# Supplementary Note: Residue swaps in a minibinder against a bacterial UspA domain-containing protein

The target was a UspA domain-containing protein from Bacteria.

Target sequence: MVKILVGIDAKMTGLWSVVYALNLAKRMDVKIAILLVSDNASPSSSSLSTSKQEEPEKDETAIKRRLEKLITDGRSEGISVDYYLADGSYKEEIIKFIKEKGITLLVVDFPSADLKEASEKFPELLGEIKLRTHCRIEVVHQKDVK

Starting binder sequence: QVDLDDYNFFYVNVDPNDDDAYLVFLAENPNAGDIQAFKLPKSKVDKVYKEAKEKKKNGELKTIDEALDFLYDELKKEVEKLKKERQ

Modelled complex:
Amino acid sequence: MVKILVGIDAKMTGLWSVVYALNLAKRMDVKIAILLVSDNASPSSSSLSTSKQEEPEKDETAIKRRLEKLITDGRSEGISVDYYLADGSYKEEIIKFIKEKGITLLVVDFPSADLKEASEKFPELLGEIKLRTHCRIEVVHQKDVK
Amino acid sequence: QVDLDDYNFFYVNVDPNDDDAYLVFLAENPNAGDIQAFKLPKSKVDKVYKEAKEKKKNGELKTIDEALDFLYDELKKEVEKLKKERQ
């Protein structure tokens, strides 16, 4: 049974939550789930044009590729990792997953590159998740190591 | 400003320049988000994790919360010993 979820917003560039959770899973011999949530539920209609905007998809593809490499490397070290994709609201998909899978620990990245997000939206998000799921939340901060 | 009720998280990484040490990352000030790395002997860090795994196996650590609290507390103790010795 998986009790640990790493919740990744595809719009963010940091994957430190994944590094933290993989390290924990390896050292404690526990299983983790990783959920990557994208907010592009409406792909461009091909009825008028087949061109897709490359830069947004390239950014999400780059994040996905980096994540898949971390997962592959973790699995090669014996870590038990389940990987999931969801398309929709980050908050709602995370809460849905926590409730459906019985998650007790949520691991997320601190939005250090966006101070407005960090001061306004992020606390509201965490509060709502905690209220609706009662899940423990670990926030991974990103700092350089000297 | 992020209002986090409880954090003090850690993670552990190899030190690429010292085969006998790990880098242990702790946040000492939750509101500042300032993460510091402490170089600890592998044997001390491995002992903490070994003890946690044994307590998990024998039922003394029943939840992930209990395991994380144990790991945080023990690694903090090792860092505090290092800080006192560095004085």
């Amino acid at each position: 049974m998986v009790k640990i979820l790493v919740g990744i917003d595809a719009k963010m560039t940091g994957l430190w939550s994944v590094v933290y959770a993989l390290n924990l899973a390896k050292r404690m011999d526990v299983k983790i789930a990783i959920l990557l949530v994208s907010d592009n539920a409406s792909p461009s209609s091909s009825s008028l044009s087949t061109s897709k905007q490359e830069e947004p998809e390239k950014d999400e593809t780059a994040i996905k590729r980096r994540l898949e490499k971390l997962i592959t490397d973790g699995r090669s070290e014996g870590i038990s990792v389940d990987y999931y994709l969801a398309d929709g609201s980050y908050k709602e998909e995370i809460i849905k997953f926590i409730k459906e899978k019985g998650i007790t620990l949520l691991v997320v990245d601190f939005p250090s590159a966006d101070l407005k997000e960090a001061s306004e939206k992020f606390p509201e998000l965490l509060g709502e998740i905690k209220l609706r799921t009662h899940c423990r939340i670990e926030v991974v901060h990103q700092k350089d190591v000297k | 400003q992020v209002d986090l009720d409880d954090y003090n998280f850690f993670y552990v990484n190899v030190d690429p320049n010292d085969d006998d040490a790990y880098l242990v990352f702790l946040a000492e000030n939750p509101n500042a988000g300032d993460i510091q790395a402490f170089k600890l002997p592998k044997s001390k860090v491995d002992k903490v994790y070994k003890e946690a795994k044994e307590k998990k196996k024998n039922g003394e650590l029943k939840t992930i919360d209990e395991a994380l609290d144990f790991l945080y507390d023990e690694l903090k103790k090792e860092v505090e010993k290092l800080k006192k010795e560095r004085q």

No laboratory measurements entered this note; the structures and the binding effects described are all computational predictions.

## Round 1: L68R + L71I

Both swaps fell on the binder's second helix. Leu68 packed against the target's Leu24, Leu105, Arg136 and Glu138, while Leu71 rested on the target's Met28. One swap put a positive charge into a largely greasy contact; the other kept a hydrophobic side chain but changed its branching.

The binder bearing L68R + L71I was predicted to stick to the target worse than the reference, which stayed unchanged. The model gave no trustworthy placement for the variant, so its new contacts cannot be read. A likely contributor was Arg68, whose charge sat poorly with Leu24 and Leu105 and matched that of the target's Arg136, but the two swaps were not separated.

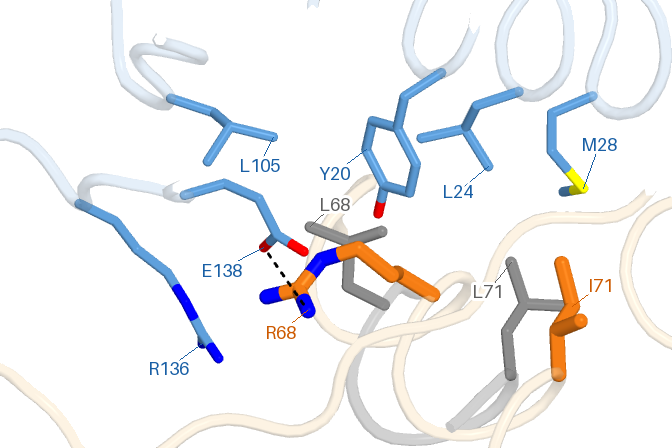
Close-up of L68R + L71I, with the old side chains in gray, the new ones in orange and the target's Tyr20, Leu24, Met28, Leu105, Arg136 and Glu138 in blue. Dashes in these pictures mark polar contacts in a single prediction; the discussion ignores those that don't recur across predictions.

## Round 2: N31Y

Asn31 lay in a binder loop and had no lasting contact with the target. The swap replaced a small polar side chain with a large aromatic one.

The interaction made by the N31Y variant was predicted to gain strength over the reference, and N31Y was carried forward. Tyr31 now packed against the target's Pro123 and Leu126, probably because its ring offered nonpolar surface that asparagine lacked. The whole pose also shifted: the binder's Asp46 gained a salt bridge with the target's Arg27, while Val12, Tyr49 and Lys56 each gave up a contact. The gain therefore cannot be pinned on the new ring alone.

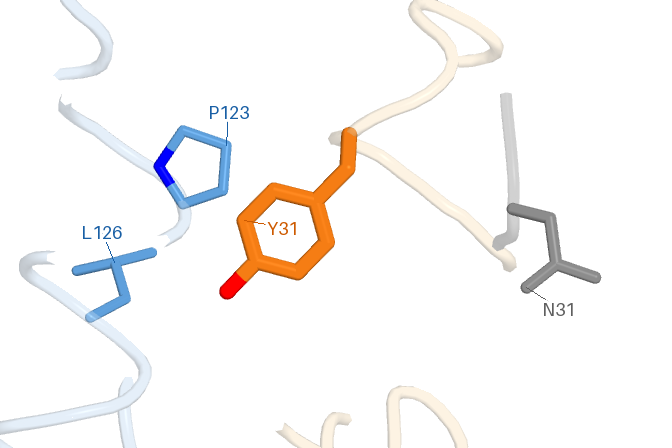
Close-up of N31Y, with the old binder laid onto the new pose and the target's Pro123 and Leu126 drawn.

## Round 3: L68F

Position 68 was revisited, this time with an aromatic side chain. In the new reference, Leu68 packed against the target's Leu24, Leu105 and Arg136. Phenylalanine kept the hydrophobic character but was bulkier and more rigid.

Curator note — with L68F in place, the binder was predicted to bind the target worse, and the reference stood. No reliable pose emerged, so the fate of those contacts is unknown. Since polarity hardly changed, the size and shape of the ring are the likelier problem.

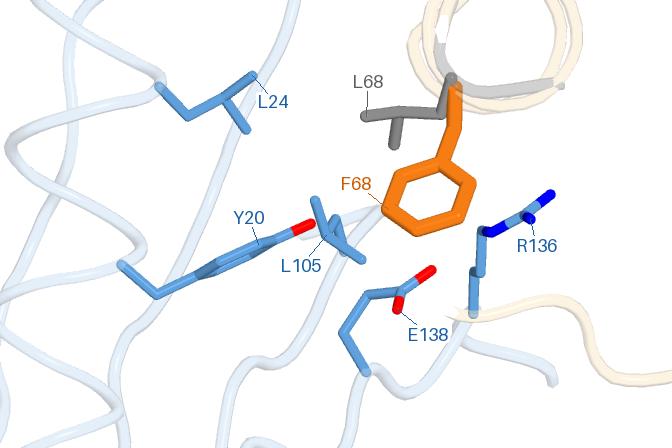
Close-up of L68F, with the target's Tyr20, Leu24, Leu105, Arg136 and Glu138 drawn.

## Round 4: Y49M

Tyr49, on the binder's first helix, packed against the target's Arg27. Methionine would keep a sizeable nonpolar side chain there but remove the aromatic ring and its hydroxyl.

The binder bearing Y49M was predicted to stick to the target far worse than the reference, so Tyr49 was kept. The variant's placement was too uncertain to show what replaced the old contact. One plausible reading is that the flat ring suited the arginine better than a flexible chain did.

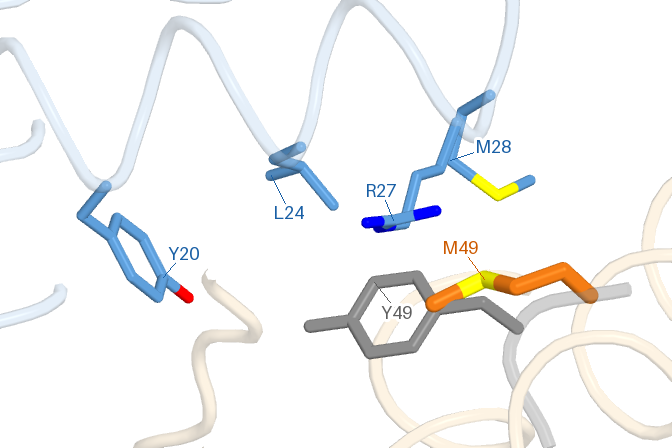
Close-up of Y49M, with the target's Tyr20, Leu24, Arg27 and Met28 drawn.

## Round 5: Y49D

The same tyrosine was next exchanged for aspartate, which is smaller and negatively charged. On paper, that charge could attract the target's Arg27, at the cost of the ring's packing surface.

The interaction made by the Y49D variant was predicted to lose strength against the reference, which was retained. Again no dependable pose was available, so whether Asp49 met Arg27 is unknown. The result suggests that opposite charge alone did not make up for the lost aromatic surface.

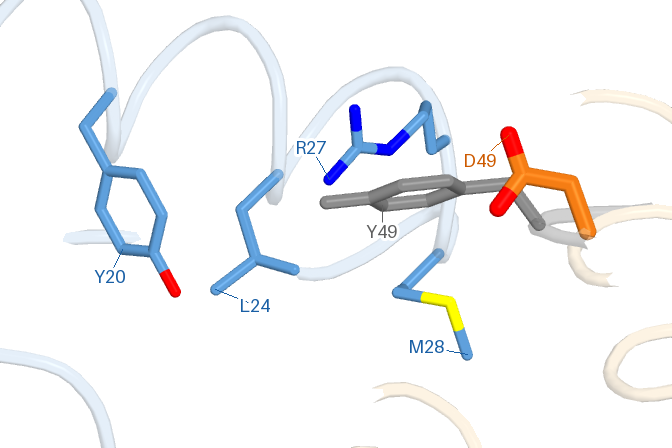
Close-up of Y49D, with the target's Tyr20, Leu24, Arg27 and Met28 drawn.

## Round 6: K53R + K56Y

These swaps sat close together on the first helix. Lys53 packed on the target's Met28 and formed a salt bridge with its Asp29; Lys56 made only slight contact with Met28. Arginine preserved the charge at 53, while tyrosine replaced charge with an aromatic ring at 56.

Curator note — with K53R + K56Y in place, the binder was predicted to bind the target better, and both swaps were carried forward. Arg53 kept its packing on Met28, and its side chain hydrogen-bonded to the backbone of Arg27. Tyr56 packed on Met28 and Val30, where a ring plausibly suited the nonpolar surroundings better than lysine. The neighboring Lys57 also gained contacts with Asp29, though the Asp46 salt bridge disappeared. The two swaps' shares remain unknown.

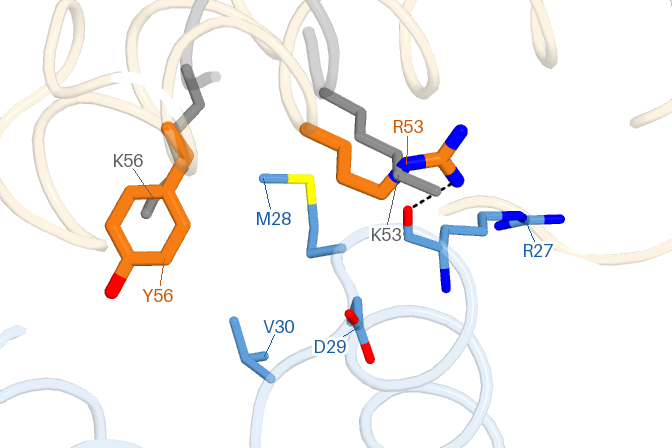
Close-up of K53R + K56Y, with the target's Arg27, Met28, Asp29 and Val30 drawn.

## Round 7: A52I

Ala52, also on the first helix, packed its small methyl group against the target's Met28. Isoleucine offered more hydrophobic surface but needed more room.

The binder bearing A52I was predicted to stick to the target far worse than the reference, and alanine stayed. The model could not place the variant with confidence. Because both residues are nonpolar, the added bulk is the natural suspect.

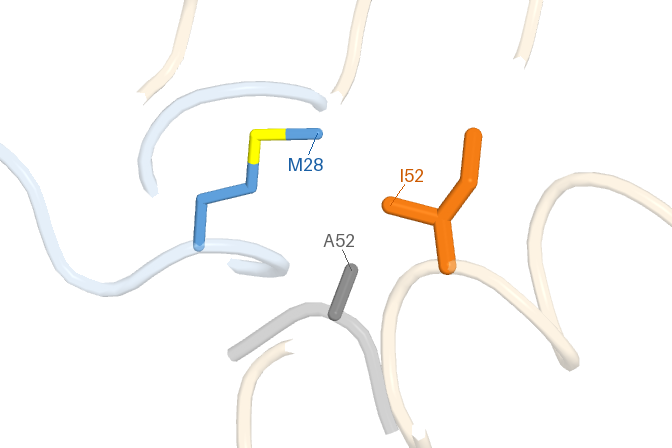
Close-up of A52I, with the target's Met28 drawn.

## Round 8: L68M

Leu68 still packed against the target's Leu24, Leu105 and Arg136. Methionine is similarly hydrophobic, but its side chain is unbranched and more flexible.

The interaction made by the L68M variant was predicted to gain strength over the reference, and L68M was carried forward. Met68 held all three contacts and added packing on Glu138, perhaps because a flexible chain could adapt to this mixed surface. Elsewhere, Tyr31 exchanged Pro123 for Val139, and Ile64 gained packing on the target's Lys3.

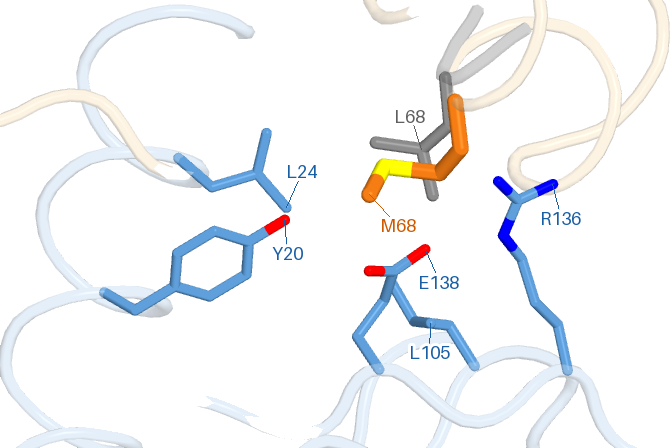
Close-up of L68M, with the target's Tyr20, Leu24, Leu105, Arg136 and Glu138 drawn.

## Round 9: K57Y

Lys57, on the first helix, engaged the target's Asp29 in three ways: a side-chain hydrogen bond to its backbone, packing, and a salt bridge. Tyrosine could still hydrogen-bond and pack, but carried no positive charge.

Curator note — with K57Y in place, the binder was predicted to bind the target worse, and lysine was retained. Tyr57 kept the hydrogen bond and the packing but not the salt bridge, whose loss is the simplest explanation. Small changes around Tyr31 and Ile64 accompanied it.

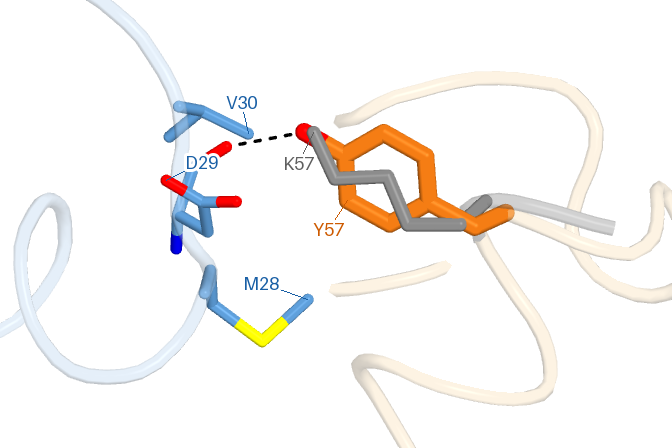
Close-up of K57Y, with the target's Met28, Asp29 and Val30 drawn.

## Round 10: R53L

Arg53 packed on the target's Met28 while its side chain hydrogen-bonded to the backbone of Arg27. Leucine could supply nonpolar packing, but not that hydrogen bond.

The binder bearing R53L was predicted to stick to the target far worse than the reference, so Arg53 remained. The variant's pose was not reliable enough to interpret. Losing the polar end of the side chain probably mattered, since leucine had nothing to replace it.

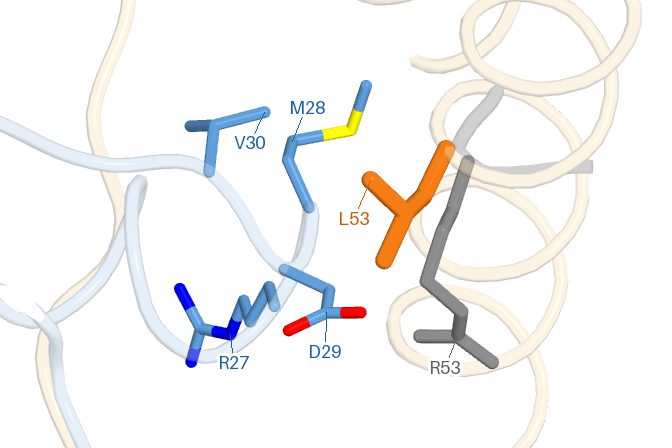
Close-up of R53L, laid onto the earlier design's pose, with the target's Arg27, Met28, Asp29 and Val30 drawn.

## Round 11: N8H

Asn8, in a loop, only grazed the target's Arg136 and Glu138. Histidine brought a larger, ring-shaped side chain to this edge.

The interaction made by the N8H variant was predicted to keep roughly the strength of the reference, and asparagine was kept. His8 made the same glancing contact. Tyr31 lost its packing on Val139 and Ile64 its packing on Lys3, without a clear change in predicted binding.

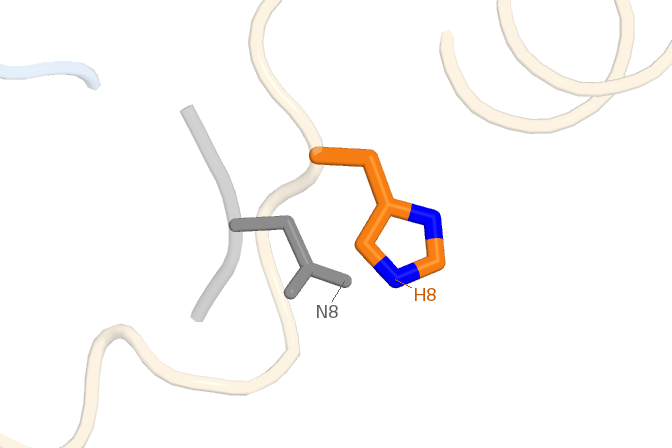
Close-up of N8H, with no target residue close enough to be drawn.

## Round 12: S43K

Ser43, on the first helix, had no steady contact with the target. Lysine added length and a positive charge.

Curator note — with S43K in place, the binder was predicted to bind the target worse, and serine stayed. Lys43 found no steady partner either. The variant lost the same two distant contacts as N8H, which had ranked about level, so the contacts do not explain this result.

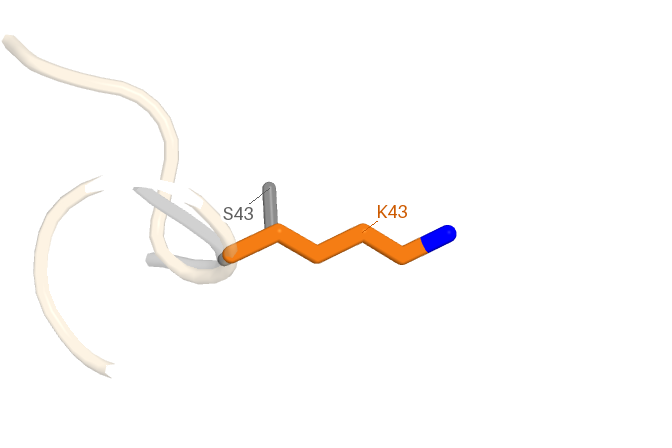
Close-up of S43K, with no target residue close enough to be drawn.

## Round 13: R53L + M68F

This round paired two side chains already seen singly. Arg53 contacted the target's Arg27 and Met28 as before; Met68 packed on Leu24, Leu105, Arg136 and Glu138.

The binder bearing R53L + M68F was predicted to stick to the target far worse than the reference, which was unchanged. No dependable pose was obtained. The outcome agreed with the earlier declines for R53L and L68F, but could not show how much each swap contributed here.

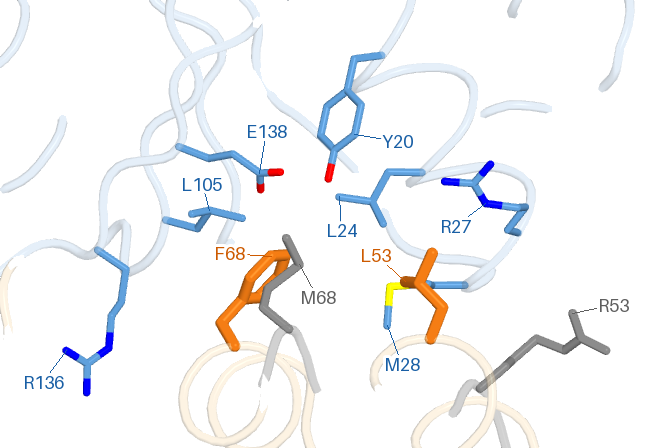
Close-up of R53L + M68F, with the target's Tyr20, Leu24, Arg27, Met28, Leu105, Arg136 and Glu138 drawn.

## Round 14: Y31K + D65S

Tyr31 packed against the target's Phe110, Phe122, Leu126 and Val139. On the second helix, Asp65 met Arg136 through a backbone hydrogen bond and a side-chain salt bridge. The swaps replaced a ring with a charged chain, and an acid with a small neutral alcohol.

The interaction made by the Y31K + D65S variant was predicted to gain strength over the reference, and both swaps were carried forward. Lys31 had no steady contact. Ser65 kept the backbone hydrogen bond, added one from its side chain and packed on Arg136. Tyr7 also reached Arg136, Tyr11 reached Val145, and Val12 gained a backbone hydrogen bond to Asn23, while Phe9, Phe25 and Ile35 each lost a contact. These wider changes may have offset the lost packing and salt bridge, but neither swap can claim the gain.

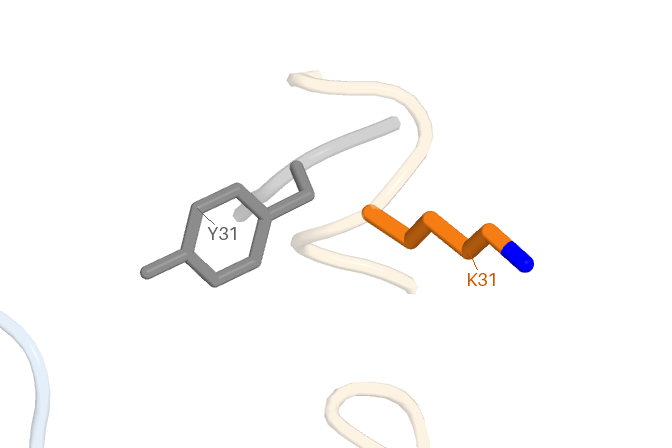
Close-up of the Y31K site, with the old binder laid onto the new pose and no target residue close enough to be drawn.

## Round 15: M68Y

Met68 packed on the target's Leu24, Leu105 and Arg136. Tyrosine introduced a bulky ring with a polar hydroxyl.

Curator note — with M68Y in place, the binder was predicted to bind the target much worse, and methionine was kept. The variant had no trustworthy placement. As with phenylalanine, a rigid ring seemed ill suited to this position.

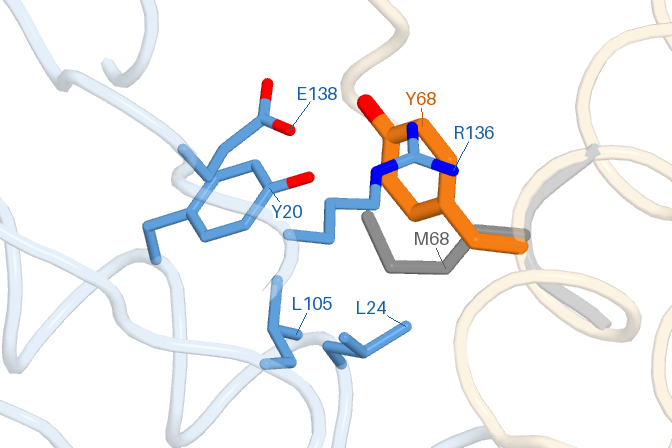
Close-up of M68Y, laid onto the earlier design's pose, with the target's Tyr20, Leu24, Leu105, Arg136 and Glu138 drawn.

## Round 16: D69E

Asp69, on the second helix, formed a salt bridge with the target's Arg136. Glutamate kept the negative charge on a slightly longer side chain.

The binder bearing D69E was predicted to stick to the target about as well as the reference, so aspartate was left in place. Glu69 formed the same salt bridge, which probably explains the near tie.

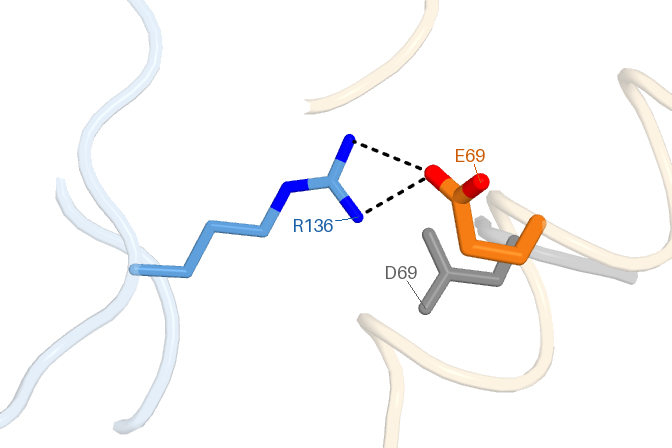
Close-up of D69E, with the target's Arg136 drawn.

## The final design

The best design was the one from round 14, carrying N31K, K53R, K56Y, D65S and L68M relative to the start. Its predicted binding was far better than that of the starting binder, and its modelled interface was confident.

Final binder sequence: QVDLDDYNFFYVNVDPNDDDAYLVFLAENPKAGDIQAFKLPKSKVDKVYKEAREKYKNGELKTISEAMDFLYDELKKEVEKLKKERQ

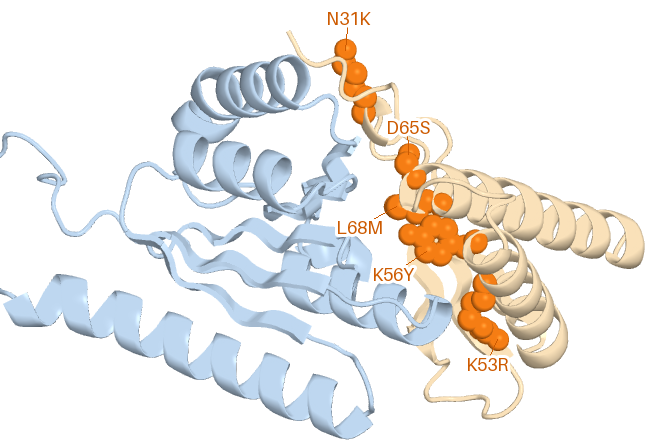
The whole final complex, with the target in pale blue, the binder in pale orange and the side chains that differ from the start shown as orange spheres.

## What this target wants from a binder

The predictions favored two binder helices doing most of the work. On the first, position 49 favored tyrosine against Arg27, position 52 a side chain as small as alanine against Met28, and position 53 arginine, which combined packing with a hydrogen bond. Lysine at 57 was worth keeping for its charge opposite Asp29. Tyrosine at 56 looked favorable, though it was tested only alongside K53R.

On the second helix, position 68 favored a flexible, nonpolar methionine; aromatic rings there fared poorly, and arginine did too in a paired test. Position 69 needed a negative charge facing Arg136, with either acid serving. Serine at 65 was compatible with strong predicted binding, but its own effect was never isolated, nor was that of lysine at 31.

The swaps to avoid were those that added bulk at 52, removed the ring at 49, or gave up the polar contacts at 53 and 57. Residues away from the interface also deserve caution, as S43K showed.